The target is a TonB family protein from Spongiibacter pelagi.

Target sequence: MAESKCPHDQGIYCPDIEAPRVTELKEGTVQIKYTVLPSGSVSDIEVLESTGDPRWVQAVTGTVHLWKYKKSQKEYKQEFKFSAVLGP

Starting antibody Fv, numbered sequentially along each chain: VH: EVQLVESGAEVKKPGASVKVSCKASGYISPDDVIHWVRQAPGQRLEWMGWISQINGLTKYSQKFQDRVTITRDTSASTAYMELSSLRSEDTAIYYCARMNFWPNFLDDDDDDDYFAYWGQGTLVTVSS VL: QSALTQPASVSGSPGQSITISCTGTSSDVIFKYGVSWFQQHPGKAPKLMLYDVNKRPSGVSSRFSGSKSGNTASLTISGLQAEDEADYYCSSLSKTANYVFGGGTKLTVL

Predicted complex (target, then binder):
């Protein structure tokens, strides 16, 4: 059966980051850092770097806030980099 | 207790837009969303989209994405669904529903129970 | 993504048990994230009867139970009563965060 693929081994629900509904969207990158709480929830998302179209920032941070990780005994930090390449 | 109160019934002409409101009271969870779901007379439930109560992220059904806009006013504890370019087949009852976002892999702890609260529904009639 | 498939109708007599099925496609894998069931009487908003396949919210009769096998979830109503006559919808969150309802099943109590 097909299942959602998370970028990290401990991820269990990682909905895809979709392009924002805007006109003339351009390429961009977003690098973030966040806390994975013992509950598996994502908190304290910090944007470390953003290049290109800035409208990707909210698409990335909003969606990553919905990601869920396996429960753990102790919170930890996780990083994630998103790159959007629009075809010709 | 959580209650959802929707705006009153609407009568619209084809080509117009309608905006339905859904005022919530009670506890707001960091992980809940407000769904919009419609039901034409005698028909099944159709999911239209949701809006996150934490960050305002929206997700739309592919069927409606070109005509629906879901917004919120956090200061008024109110969500809105606007449907544009109305046609006669848009005649339906429009529900808002407040639910946990993560459905099933949460703990069985009593404090983490899943919930779903529905508004009373708003009849939108589209006729010339 | 494919919808959740339910039979259009089921029926049973008072006191019997009935089962309503809800089948998803393999590409959807909806049941990894659980299944909810809603009951809807005519003219009323839906009511949550089960979540996470088989869990009952407070105030829902133990006559309502649920199970899952492969891509099929089932709602079972035991000791069928007249007030159970209603429409029943399964639902799930998809892997792309779309919410999905089944087509609904009309339960008739004869």

All structures and binding changes here are computed predictions, not lab measurements.

## Heavy K59R

Problem: What happens when heavy Lys59, in CDR-H2, becomes arginine?

Solution: K59R is predicted to strengthen binding. Lysine forms a salt bridge with Glu18 in a target loop. Arginine keeps that bridge, packs against Glu18 and hydrogen-bonds to the backbone of target Asp16. Its broad guanidinium group probably helps by engaging both residues at once. This mutant becomes the baseline, the design to beat.

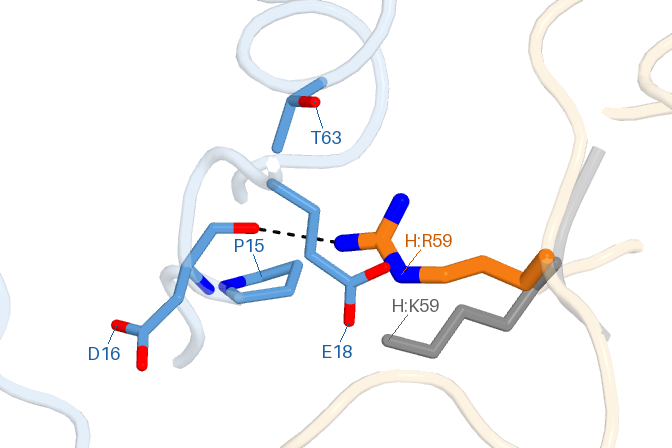
Heavy K59R near target Asp16 and Glu18, with the old side chain gray, the new one orange and target residues blue. These views use one predicted model apiece and draw its polar contacts as dashes; the text goes by what most predictions agree on, which may be fewer bonds.

## Heavy R59P

Problem: How does proline fare at the same position?

Solution: R59P scores far below the baseline, and no reliable binding pose emerges. Proline has neither the charge nor the side-chain donors that arginine offers target Glu18 and Asp16, and its ring may also strain the backbone. Arg59 stays.

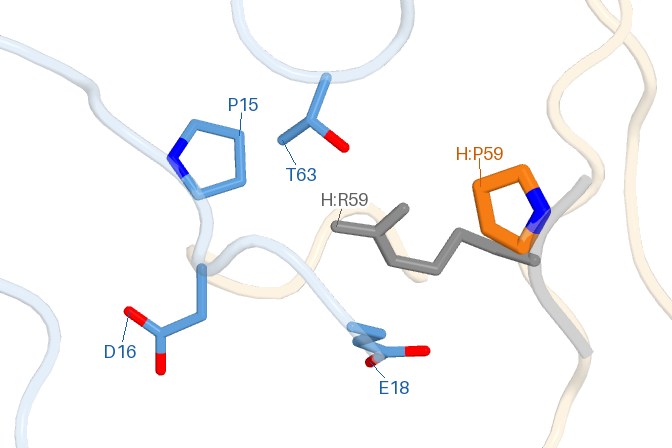
Heavy R59P overlaid on the baseline pose, near target Asp16 and Glu18.

## Heavy L57Y

Problem: What does tyrosine do in place of Leu57 in CDR-H2?

Solution: L57Y ranks about level with the baseline. Leucine rests against Gly62 and Thr63 on the target helix. Tyrosine still covers Gly62 and hydrogen-bonds to Thr63, but heavy Asn55 loses its bond to the Gly62 backbone. The gain and loss may cancel, and Leu57 is kept.

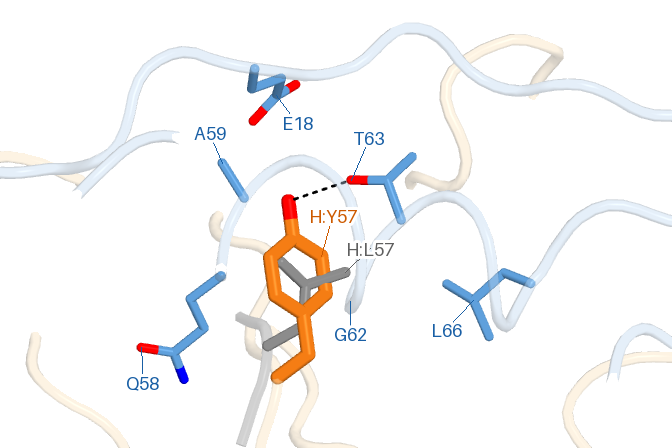
Heavy L57Y beside target Gly62, Thr63 and Leu66.

## Heavy F105E + light A97L

Problem: How does the design respond to glutamate at heavy 105 and leucine at light 97?

Solution: The calculation strongly disfavors the pair and cannot place the antibody with confidence. In the baseline, heavy Phe105 lies against target Lys68 and light Ala97 against target Pro15. Glutamate removes an aromatic surface, while leucine may crowd the proline. Either could be responsible, and neither is kept.

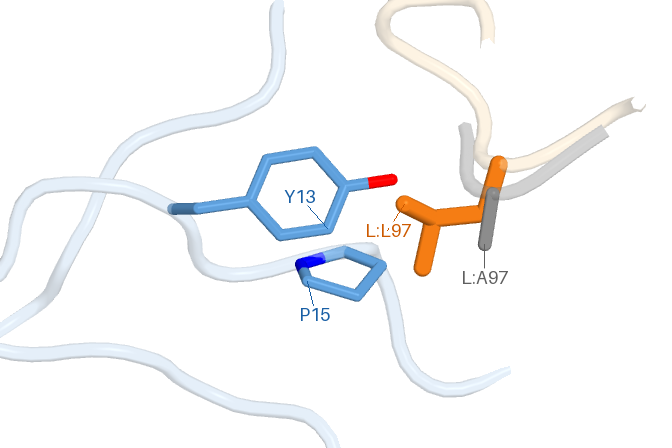
Light A97L overlaid on the baseline pose, near target Tyr13 and Pro15.

## Heavy R59H

Problem: Can histidine stand in for heavy Arg59?

Solution: Predicted affinity falls sharply with R59H, and the pose is unresolved. Histidine is shorter than arginine and mostly uncharged at neutral pH, so it probably cannot reproduce the bonds to target Glu18 and Asp16. The baseline is unchanged.

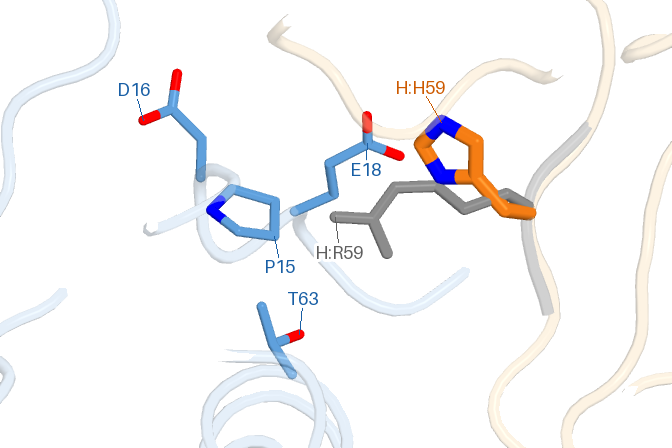
Heavy R59H overlaid on the baseline pose, near target Asp16 and Glu18.

## Heavy N55R + light N98K

Problem: What follows from placing positive charges in CDR-H2 and CDR-L3?

Solution: This mutant ranks higher and becomes the baseline. Heavy Arg55 trades asparagine's bond to the target Gly62 backbone for packing and a hydrogen bond with target His65. Light Asn98 has no stable contact, whereas the longer lysine forms a salt bridge with target Glu18. Heavy Leu57 also picks up target Leu66. Both substitutions plausibly help, but their contributions cannot be separated.

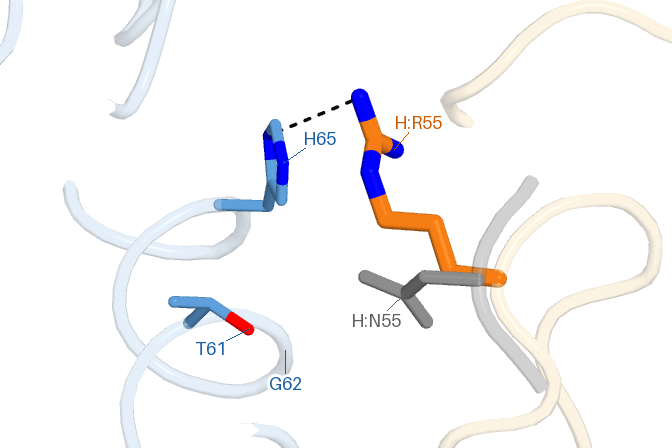
Heavy N55R beside target Gly62 and His65.

## Heavy W50M + light T96I + light K98R

Problem: What if heavy Trp50 becomes methionine while CDR-L3 takes an isoleucine and an arginine?

Solution: The combination is predicted to weaken binding and is dropped. Methionine loses the packing of heavy Trp50 on target Leu66. Light Ile96 meets target Glu18, where threonine only grazes Pro15 and Asp16, and light Arg98 preserves the salt bridge. Among other shifts, heavy Arg59 loses its bond to the Asp16 backbone. The missing tryptophan is a reasonable suspect, though it is not tested alone here.

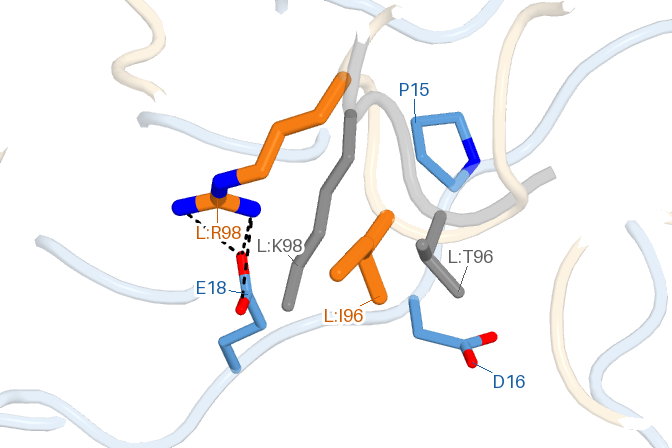
Light T96I + K98R near target Pro15, Asp16 and Glu18.

## Heavy R55Q + R59P

Problem: What is the effect of exchanging these CDR-H2 arginines for glutamine and proline?

Solution: The mutant ranks far lower and is set aside. Heavy Gln55 bonds to target His65 through its own backbone, without arginine's packing. Heavy Pro59 loses hold of target Asp16 and Glu18 and only brushes Leu66, while heavy Tyr60 and Val68 let go of target Arg21. Given its earlier result, R59P could account for much of the drop.

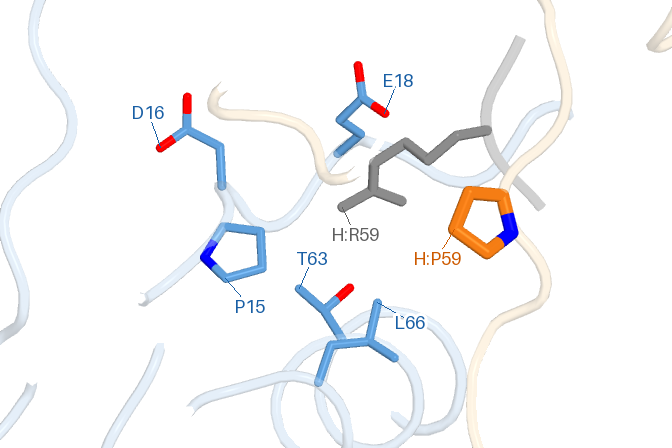
Heavy R59P near target Asp16, Glu18 and Leu66.

## Light K95S + K98V

Problem: How do neutral residues compare with these CDR-L3 lysines?

Solution: Predicted affinity falls, so both lysines stay. At light 95, lysine and serine alike only skim the target around Tyr13 and Pro15. The clearer change is at light 98, where valine cannot form the salt bridge with target Glu18. That loss is a likely cause, although K95S may contribute.

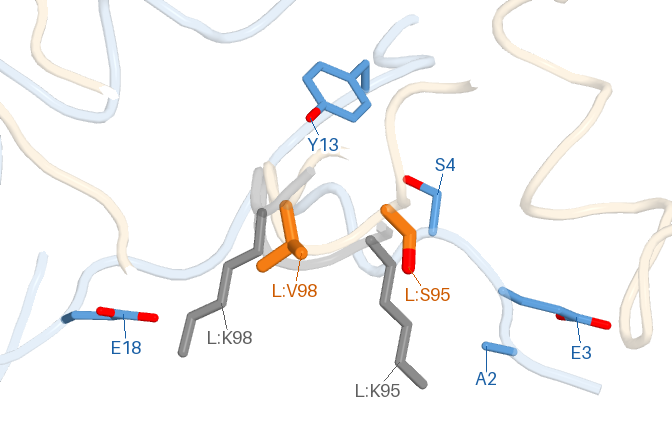
Light K95S + K98V near target Ala2, Tyr13 and Glu18.

## Heavy L57D + F101R

Problem: What happens when heavy Leu57 and Phe101 become charged?

Solution: This mutant scores far below the baseline and is not kept. Heavy Leu57 covers target Gly62 and Leu66, but aspartate hardly reaches the helix. In CDR-H3, Phe101 contacts target Tyr13 and Leu66, and arginine retains only Leu66. The pose shifts, and heavy Arg59 loses Asp16 and Glu18. Charged groups are costly to bury, which may make them a poor match for this hydrophobic patch.

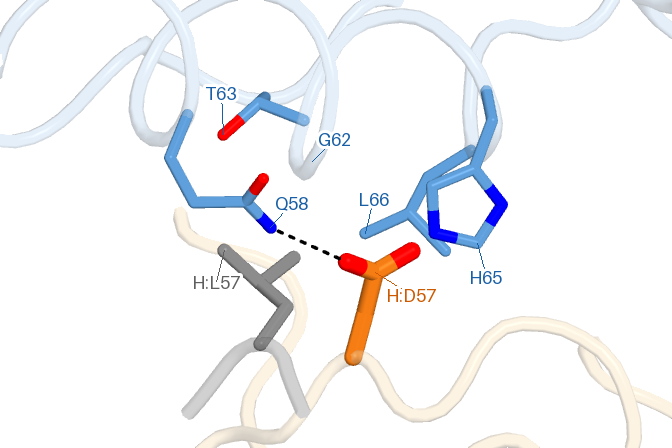
Heavy L57D beside target Gly62, His65 and Leu66.

## Heavy F115L + light I30N + light K32S

Problem: Do substitutions at heavy 115 in CDR-H3 and light 30 and 32 in CDR-L1 make a difference?

Solution: The calculation favors this mutant, which becomes the baseline. None of these positions makes a lasting target contact before or after, so contacts do not explain the gain. An effect on loop shape is possible, but no single substitution can be credited.

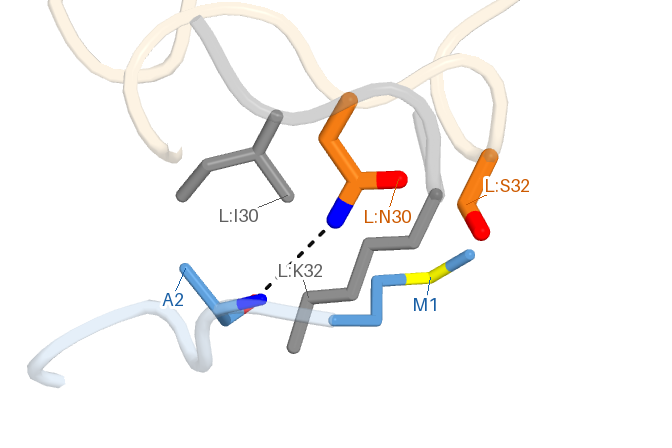
Light I30N + K32S with target Met1 and Ala2.

## Heavy W50Y

Problem: Can tyrosine do the job of heavy Trp50?

Solution: W50Y is predicted to weaken binding. Tryptophan packs against target Leu66, which the smaller ring only grazes. Heavy Pro103 gains contact with target Tyr13, but heavy Phe101 loses Tyr13 and Leu66, and heavy Trp102 loses its bond to the Leu66 backbone. Together with the methionine mutant, this suggests that the broad indole ring is needed to fill the space. Trp50 stays.

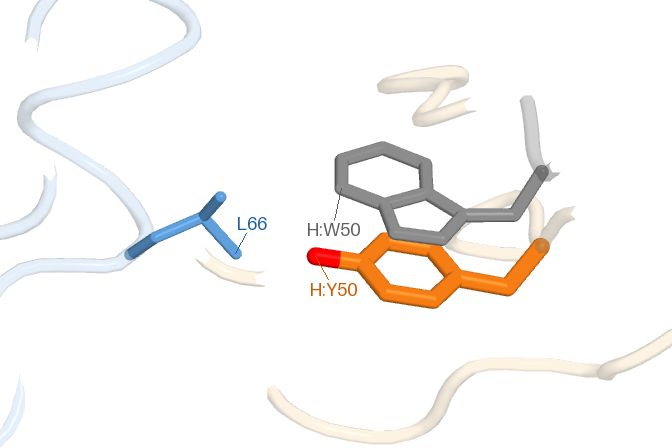
Heavy W50Y beside target Leu66.

## Heavy L57W + heavy F105Y + light S94N

Problem: What comes of larger side chains at heavy 57, heavy 105 and light 94?

Solution: Predicted affinity drops steeply, and the baseline stands. Heavy Tyr105 still lies on target Lys68, and light Asn94 keeps the backbone bond to target Tyr13. Heavy Trp57, however, contacts target His65 in place of Gly62 and Leu66. The pose moves, and heavy Arg59 loses Asp16 and Glu18. Tryptophan may be too bulky here, though the other substitutions could share the blame.

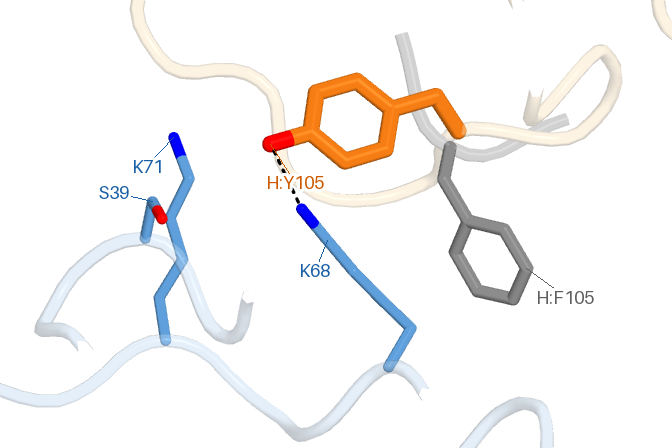
Heavy F105Y near target Ser39, Lys68 and Lys71, with the baseline binder overlaid on the mutant's pose.

## Heavy V33F

Problem: How does phenylalanine compare with Val33 in CDR-H1?

Solution: V33F ranks lower. Valine has no persistent target contact. Phenylalanine reaches target Leu66, but heavy Leu57 loses its own contact with that residue. The ring seems to compete for an occupied surface, so a new contact need not be a net gain. Val33 is retained.

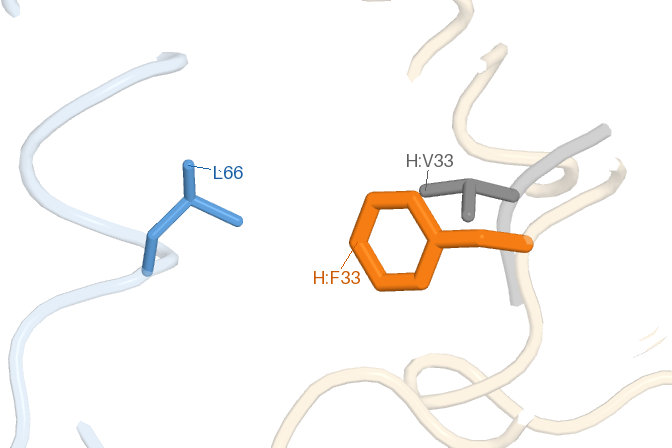
Heavy V33F beside target Leu66.

## Heavy R55S + R59K + F105P

Problem: What results from serine at heavy 55, lysine at 59 and proline at 105?

Solution: The set is strongly disfavored by the calculation and is dropped. Heavy Ser55 keeps a backbone bond to target Gln58 but gives up His65. Heavy Lys59 holds target Glu18 without bonding to Asp16, reversing the first mutant's gain. Heavy Pro105 loses target Lys68, and heavy Leu57 and Trp102 lose interactions with target Leu66. Several losses probably add up.

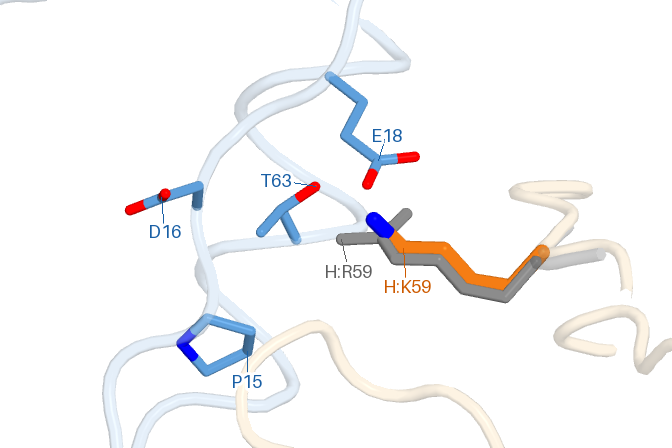
Heavy R59K near target Asp16 and Glu18.

## Heavy L57I + heavy F101I + light S27Y

Problem: How does the design fare with isoleucine at heavy 57 and 101 and tyrosine at light 27?

Solution: It scores below the baseline and is not adopted. Heavy Ile57 preserves leucine's contacts with target Gly62 and Leu66, and light 27 has no stable contact either way. Heavy Ile101 loses target Tyr13 and scarcely reaches Leu66, while light Ala97 loses its backbone bond to Tyr13. Removing the aromatic ring is the most plausible cause, though unproven.

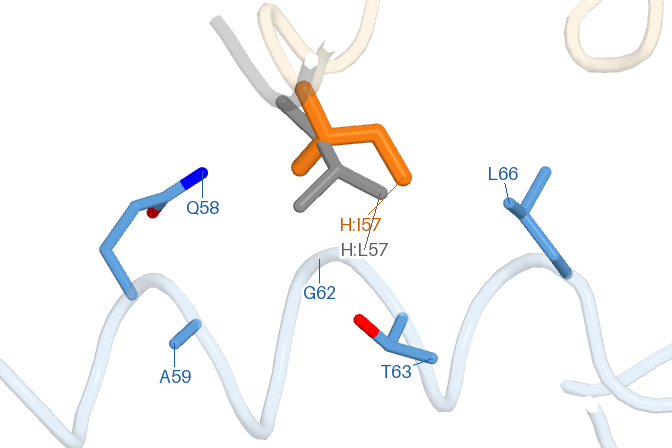
Heavy L57I beside target Gly62, Thr63 and Leu66.

## Heavy R55Q + light N30Y + light K95R

Problem: What does glutamine at heavy 55 do alongside tyrosine at light 30 and arginine at light 95?

Solution: The mutant ranks far lower, leaving the baseline in place. Heavy Gln55 keeps packing and hydrogen bonding with target His65 but loses the backbone bond to target Gln58. Light 30 still lacks a stable contact, and light 95 remains peripheral. Heavy Phe101 and light Ala97 both lose interactions with target Tyr13. Those losses may matter, but the contacts do not show which substitution causes them.

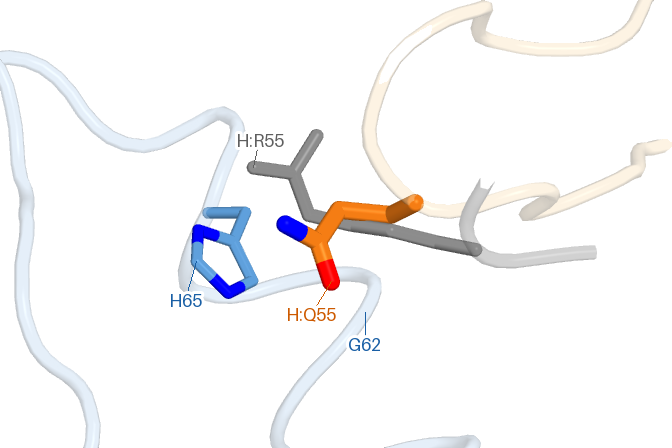
Heavy R55Q beside target Gly62 and His65.

## What the predictions favor

The best design carries heavy N55R + K59R + F115L and light I30N + K32S + N98K. It ranks far above the starting antibody, with a moderately confident predicted interface.

Final sequence: VH: EVQLVESGAEVKKPGASVKVSCKASGYISPDDVIHWVRQAPGQRLEWMGWISQIRGLTRYSQKFQDRVTITRDTSASTAYMELSSLRSEDTAIYYCARMNFWPNFLDDDDDDDYLAYWGQGTLVTVSS VL: QSALTQPASVSGSPGQSITISCTGTSSDVNFSYGVSWFQQHPGKAPKLMLYDVNKRPSGVSSRFSGSKSGNTASLTISGLQAEDEADYYCSSLSKTAKYVFGGGTKLTVL

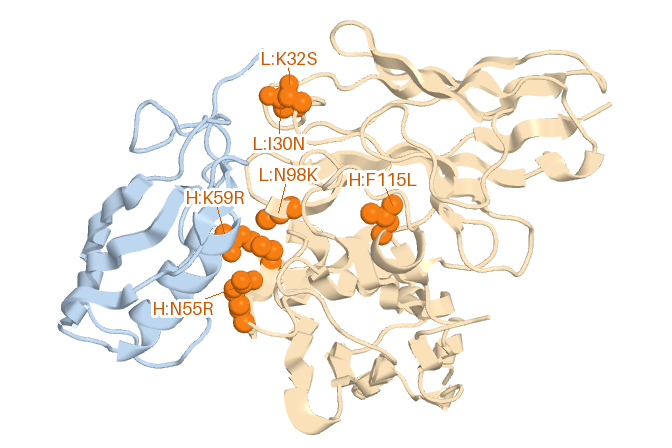
The final complex, with the target pale blue, the binder pale orange and side chains that differ from the start as orange spheres.

At target Asp16 and Glu18, the predictions favor a long, positively charged side chain. Arginine at heavy 59 outranks lysine, while histidine and proline fall far behind. A positive charge at light 98 may help too, although its salt bridge is not among the final model's main contacts.

Around target Leu66 and Tyr13, they favor closely fitted hydrophobic residues: tryptophan at heavy 50, leucine at 57, where tyrosine ties in an earlier baseline, and probably phenylalanine at 101. Heavy Arg55 suits target His65 and heavy Phe105 lies on target Lys68, though both are tested only in combinations.

Other contacts are present in the final model but little tested. Heavy Trp102 touches target Tyr13, His65, Leu66 and Lys68. Light Tyr33, Leu93, Ser94 and Ala97 hold the target loop from Ile12 to Pro15, and heavy framework residues Tyr60, Gln65 and Val68 meet target Arg21.

The predictions argue against shortening or neutralizing heavy 59, shrinking heavy 50 and adding bulk at heavy 33. More tentatively, they also disfavor charges in the hydrophobic patch around target Leu66 and Tyr13.